# Editing a minibinder against a Fur family regulator

The binder covers the N-terminal strand of its target, the short helix that follows, and a loop from further along the chain. The target is a Fur family ferric uptake transcriptional regulator from Enteractinococcus. All structures here are computed, and each gain or loss in binding is a prediction that no experiment has checked.

Target sequence: MSQTGHIINWPSRIRATGLRSTRQRVATLESLAGRPHATADELLNQVRHALPAITIQSIYTVVQSLVDVGLVRKLEFGPTAARFEIQHFDNHHHVHCRLCGRIEDVACQHGSAPCMTPVETHGMVIDTADVVYHGTCTDCLDALDAPDGDTHVSV

Starting binder, 94 residues: SELERRLRELRERLREWLAKIKGPYEPLEEELTVKVMGVELRVRQRIPSRPVLPGFVELAVELRYRGETKRYIIESAKEDMPEIIAKLVREALQ

Here is the predicted structure of the unmutated complex.
Amino acid sequence: MSQTGHIINWPSRIRATGLRSTRQRVATLESLAGRPHATADELLNQVRHALPAITIQSIYTVVQSLVDVGLVRKLEFGPTAARFEIQHFDNHHHVHCRLCGRIEDVACQHGSAPCMTPVETHGMVIDTADVVYHGTCTDCLDALDAPDGDTHVSV
Amino acid sequence: SELERRLRELRERLREWLAKIKGPYEPLEEELTVKVMGVELRVRQRIPSRPVLPGFVELAVELRYRGETKRYIIESAKEDMPEIIAKLVREALQ
């Protein structure tokens, strides 16, 4: 089976937001398109394949500029480092393991924003709903049921 | 060069074909088939699976050269498509 490449004109999308289309911004978006839910450190490692000299400071600056214009979403699910993904406007949501931090995407049942409408809007026009389901993954549940003397749980 | 002349002709043919596209969700049934220095190029419009920016369309592009087939899904403004596709043809010849 032949592979099909996907080409997104990231420079054009960046310019449509009013930002200049820099190599750093394009490489960051390409990296996130291939590996969602990346931390800044993970982005740094991935983007360095294309831009070996890029610094972590540049990654933070670039990512924040992309979040500010709505091309990237910032995900904060607790005390760990923020994660990032491309804004696809598909209104997908997330499941999150409280114990290990594993994140997976969950499709929006309705396919359009907002996926759920509150009964009480408090006079606001609601344009999006972000849902995160917190729980415990099977691997962590199995670890909790480990034989006696289990001292591997980190605090 | 002769390659650059052929690629300019390809871009013009692409602009003419792209002008027939009425919108991103109104697929053009006509495909474009062109051969450039042994590269067989097929281009067709797809309906996007996700919302697109105004003026953006989605194309399926197939290139065949020396028995190798490469396929692409391209999301871009129509005006940028000729150069994107010409670049793919140039890369296939290298």

Binder residues Arg71 to Glu75, on strand 4, pair through their backbone with target residues Gly5 to Asn9. The binder's Leu53 and Phe56 rest against target Arg13, and its Arg50 reaches target His88. Each step edits the current lead, initially this design.

## The paired strand and its neighbors

Step 1 is Y72F+D80E. Binder Tyr72 lies against target Gly5 and Ile7, while Asp80 hydrogen-bonds to target Asn9. The pair is predicted to be tolerated, with no real change, and the lead stays. Phe72 keeps both contacts, suggesting that the hydroxyl is dispensable. Glu80 adds a hydrogen bond to target Ser12 and a salt bridge to Arg15, without evident benefit.

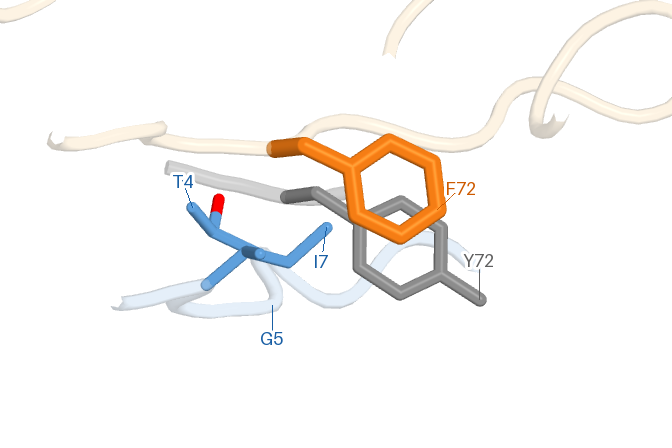
Y72F, with the old side chain in gray, the new one in orange, and target Thr4, Gly5 and Ile7 in blue. Each close-up shows one of several predicted models, with close polar atoms joined by dashes; some don't hold up in repeat predictions, and the text doesn't count them.

Step 2 tries R71T+E75M. Besides pairing through the backbone, binder Arg71 hydrogen-bonds to target Ser2 and touches Thr4, while Glu75 touches target Ile8 and forms a salt bridge with Arg13. The combination is predicted to be damaging, and no reliable binding arrangement emerges. Losing polar anchors at both ends of the strand is a plausible cause.

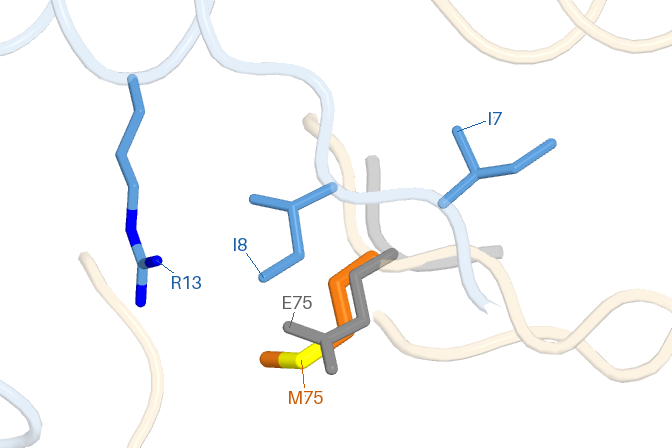
E75M beside target Ile7, Ile8 and Arg13.

In step 3, P51A+I73L, binder Pro51 only grazes target His88 and Phe89, whereas Ile73 pairs with target Gly5 and Ile7 and contacts Thr4 and His6. These edits are predicted to be tolerated, leaving the lead in place. Ala51 remains peripheral, and Leu73 keeps the pairing and His6. Positions 71 and 73 stop packing against target Thr4, and Phe56 against Ser12, so those contacts seem expendable.

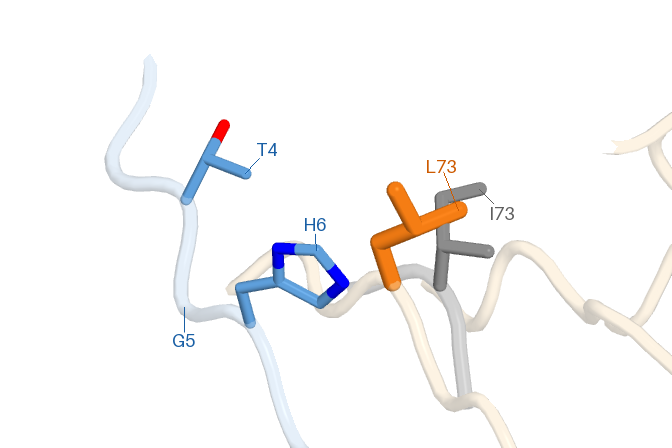
I73L with target Thr4, Gly5 and His6.

Step 4 makes E75N alone, replacing the binder's salt-bridge partner for target Arg13. It is predicted to be damaging, and the model cannot place the binder with confidence. Asparagine is shorter and neutral, so the missing charge is a likely reason.

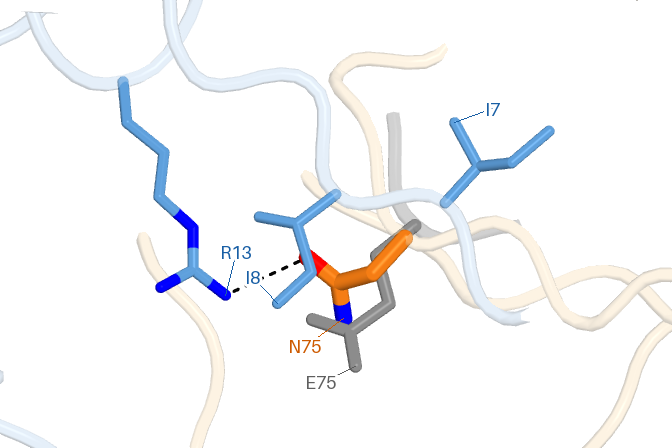
E75N near target Ile7, Ile8 and Arg13.

## The loop by the target helix, and outlying positions

Step 5, L53R, changes the binder leucine lying against target Arg13. The edit is predicted to be severely damaging, with no dependable complex to inspect. Leucine can cover the hydrocarbon part of an arginine side chain, whereas a second arginine probably brings charge repulsion.

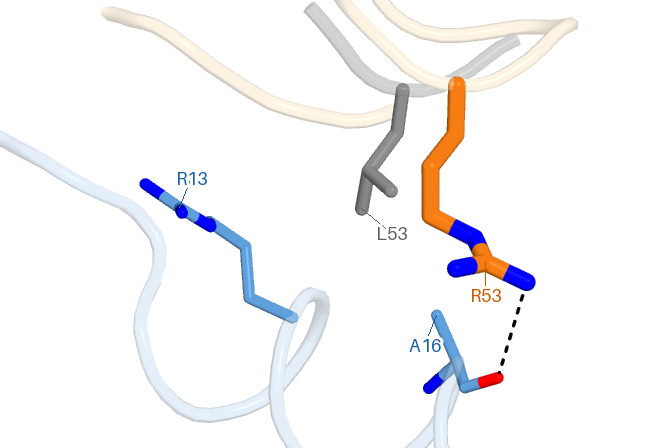
L53R next to target Arg13 and Ala16.

Step 6 is T33V+V52L, at two binder positions without lasting target contact. Both together are predicted to be tolerated, and the lead is unchanged. Neither replacement engages the target, which fits the neutral result.

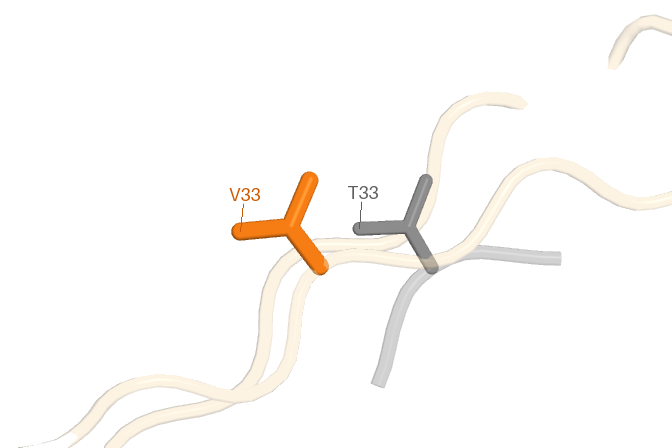
T33V, with no target residue close enough to draw.

Step 7 returns to binder Leu53, against target Arg13, with L53M. This edit is predicted to be advantageous and joins the current lead. Met53 still contacts Arg13. Its flexible, uncharged chain may fit the helix surface better, though no new contact accounts for the gain at this point.

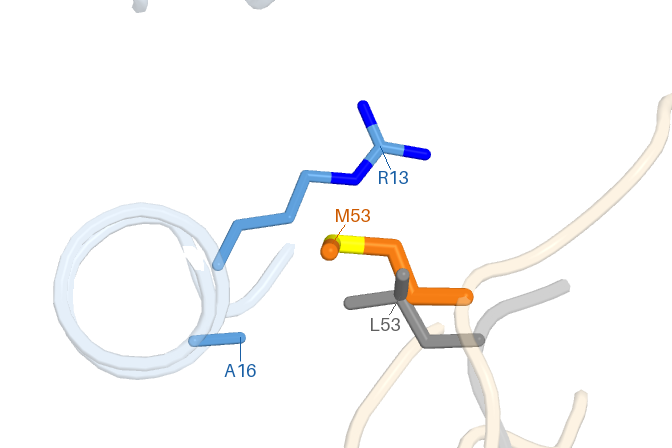
L53M alongside target Arg13 and Ala16.

Step 8 combines R50S+L59A. In the current lead, binder Arg50 leans on and hydrogen-bonds to target His88 and forms a salt bridge with Asp90, while Leu59 has no consistent target contact. The result is predicted to be damaging. Ser50 manages only a hydrogen bond to the His88 backbone. Lost reach and charge could explain this, but Ala59 might also weaken the binder's own fold.

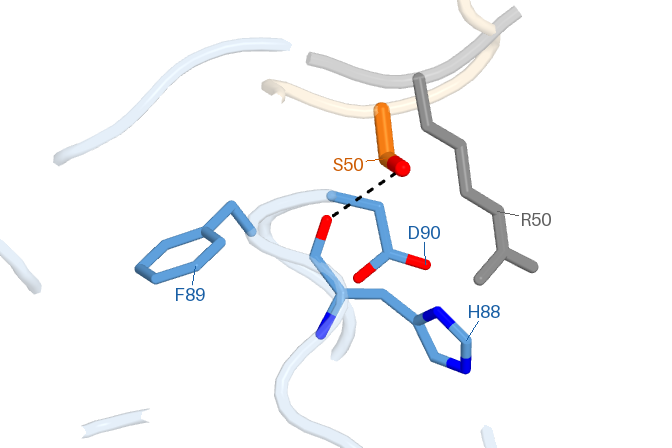
R50S facing target His88, Phe89 and Asp90.

Step 9, Y25E+Q45D, alters two binder residues that make no regular contact with the target. The pair is predicted to be advantageous, and both edits are carried forward. The new acids also stay off the interface, although binder Phe56 gains contact with target Ala16. A subtle repositioning or a more favorable overall charge may be responsible, and neither edit can be credited alone.

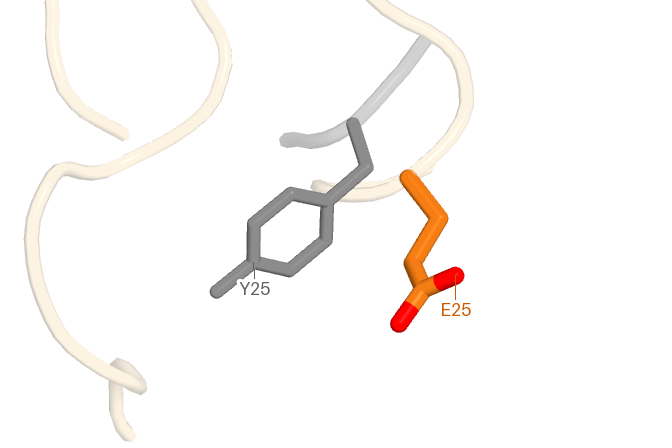
Y25E, with no target residue near enough to show.

## The strand and its flanking helix and loop

Step 10 tests P51I+I73M. Binder Pro51 now rests on target Phe89, and Ile73 still pairs with the target strand, touching Thr4 and His6. This combination is predicted to be damaging. Ile51 keeps Phe89, Met73 keeps the pairing and His6, and Glu75 gains a hydrogen bond to target His6. Packing against target Thr4 disappears, but it also did in step 3 without harm, so the contacts leave this result unexplained.

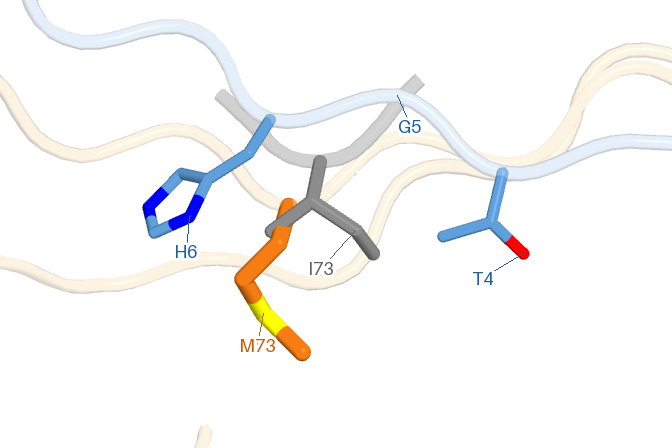
I73M beside target Thr4, Gly5 and His6.

Step 11 is D80L+I84K, on the binder's second helix. In the current lead, Asp80 hydrogen-bonds to target Asn9 and Ser12 and forms a salt bridge with Arg15, while Ile84 sits against Asn9. The edits are predicted to be highly damaging, and no trustworthy placement is found. Removing an acid and adding a lysine near an arginine-rich helix probably spoils the charge match, though either edit could dominate.

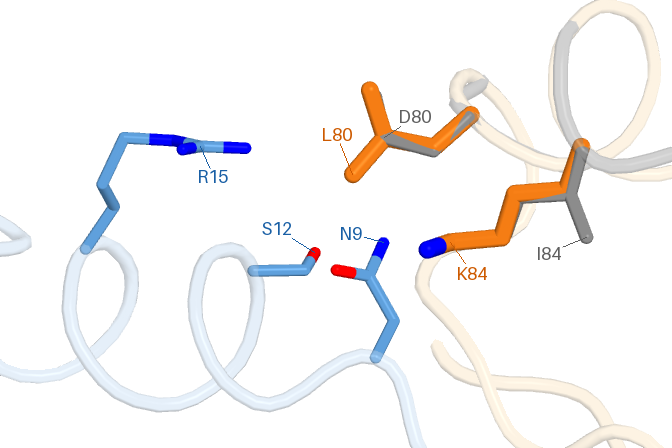
D80L+I84K laid onto the earlier design's pose, with target Asn9, Ser12 and Arg15.

Step 12, R50A+E75D, shortens binder Arg50, which lies on target His88, and Glu75, the partner of target Arg13. Together they are predicted to be damaging. Asp75 preserves the backbone pairing and salt bridge and touches target Ile8, while Ala50 hardly reaches His88. As in step 8, losing Arg50 is the natural suspect, but the shorter acid may contribute.

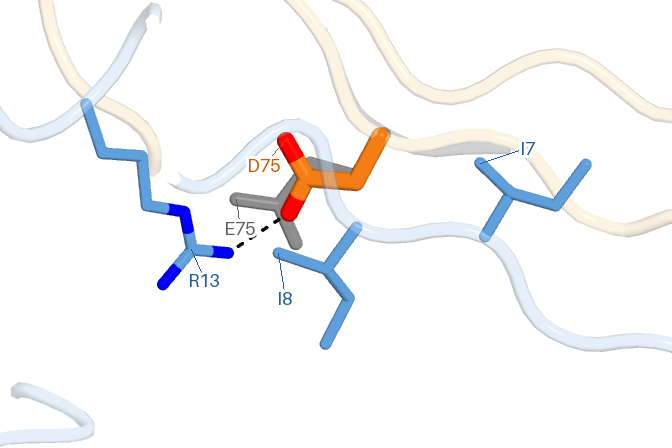
E75D with target Ile7, Ile8 and Arg13.

In step 13, M53S replaces the binder methionine that now covers target Arg13 and Ala16. The swap is predicted to be damaging. Ser53 loses Arg13 and only brushes Ala16. Taken with the leucine and arginine results, this suggests that the position needs a sizeable nonpolar side chain.

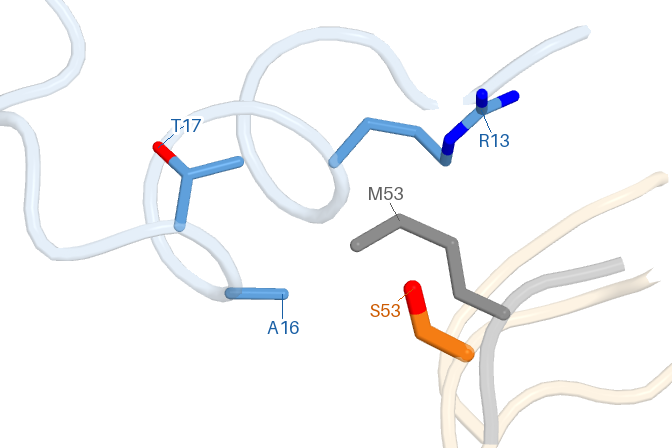
M53S near target Arg13, Ala16 and Thr17.

Step 14, I74V, trims a binder residue resting against target Ile7. It is predicted to be tolerated but does not displace the lead. Val74 keeps the contact, and its branched shape also suits a strand, so the extra carbon appears unnecessary.

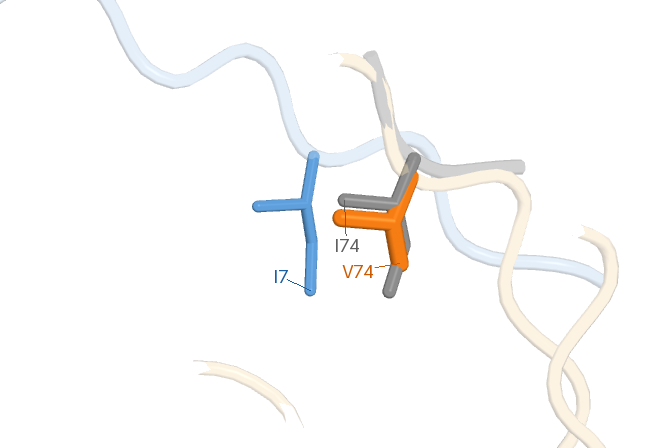
I74V against target Ile7.

Step 15 makes T33P+I84V. Binder Thr33 has no sustained target contact, and Ile84 touches target Asn9. The pair is predicted to be strongly advantageous and becomes the current lead. Pro33 stays off the interface, Val84 still touches Asn9, and binder Asp80 loses its hydrogen bond to Asn9. These contacts do not explain so large a gain. Proline might reshape the binder, or valine might let it seat closer, but the two are not tested separately.

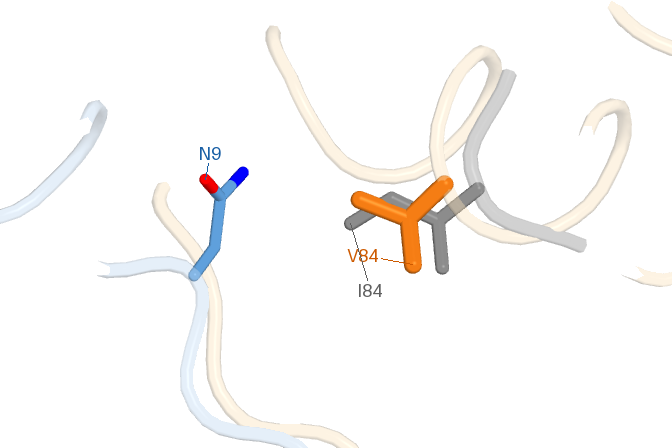
I84V next to target Asn9.

## The whole interface

The best design carries Y25E+T33P+Q45D+L53M+I84V. It is predicted to bind far better than the start, with a confidently modelled interface.

Final binder: SELERRLRELRERLREWLAKIKGPEEPLEEELPVKVMGVELRVRDRIPSRPVMPGFVELAVELRYRGETKRYIIESAKEDMPEVIAKLVREALQ

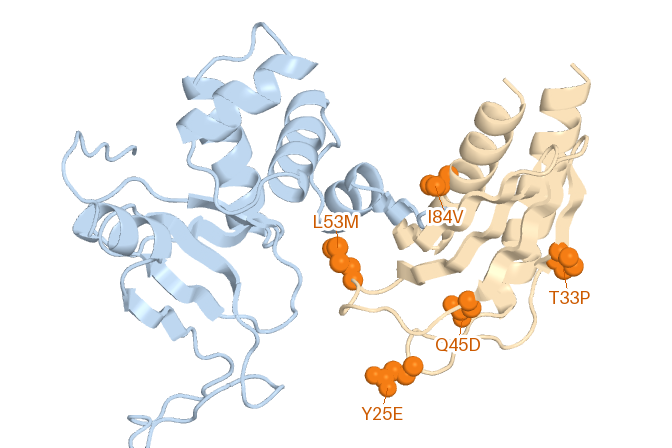
The final complex, with the target in pale blue, the binder in pale orange, and side chains that differ from the start as orange spheres.

The predictions favor a binder strand, residues 71 to 75, paired with target Gly5, Ile7 and Asn9. Nonpolar binder side chains at 72, 74 and 88 cover target Ile7, and conservative swaps at 72 to 74 are accepted.

At the target helix, they favor acids at binder positions 75 and 80, facing Arg13 and Arg15, with Met53 and Phe56 covering Arg13 and Ala16. The evidence is most direct for positions 53 and 75. Valine at 84 suits target Asn9, at least alongside Pro33, and arginine at 50 appears to suit target His88 and Asp90.

The changes to avoid are neutralizing Glu75, putting a small polar residue at 53, adding positive charge near the target's arginines, and probably shortening Arg50. Positions outside the interface deserve testing too, since three of the five retained edits lie there.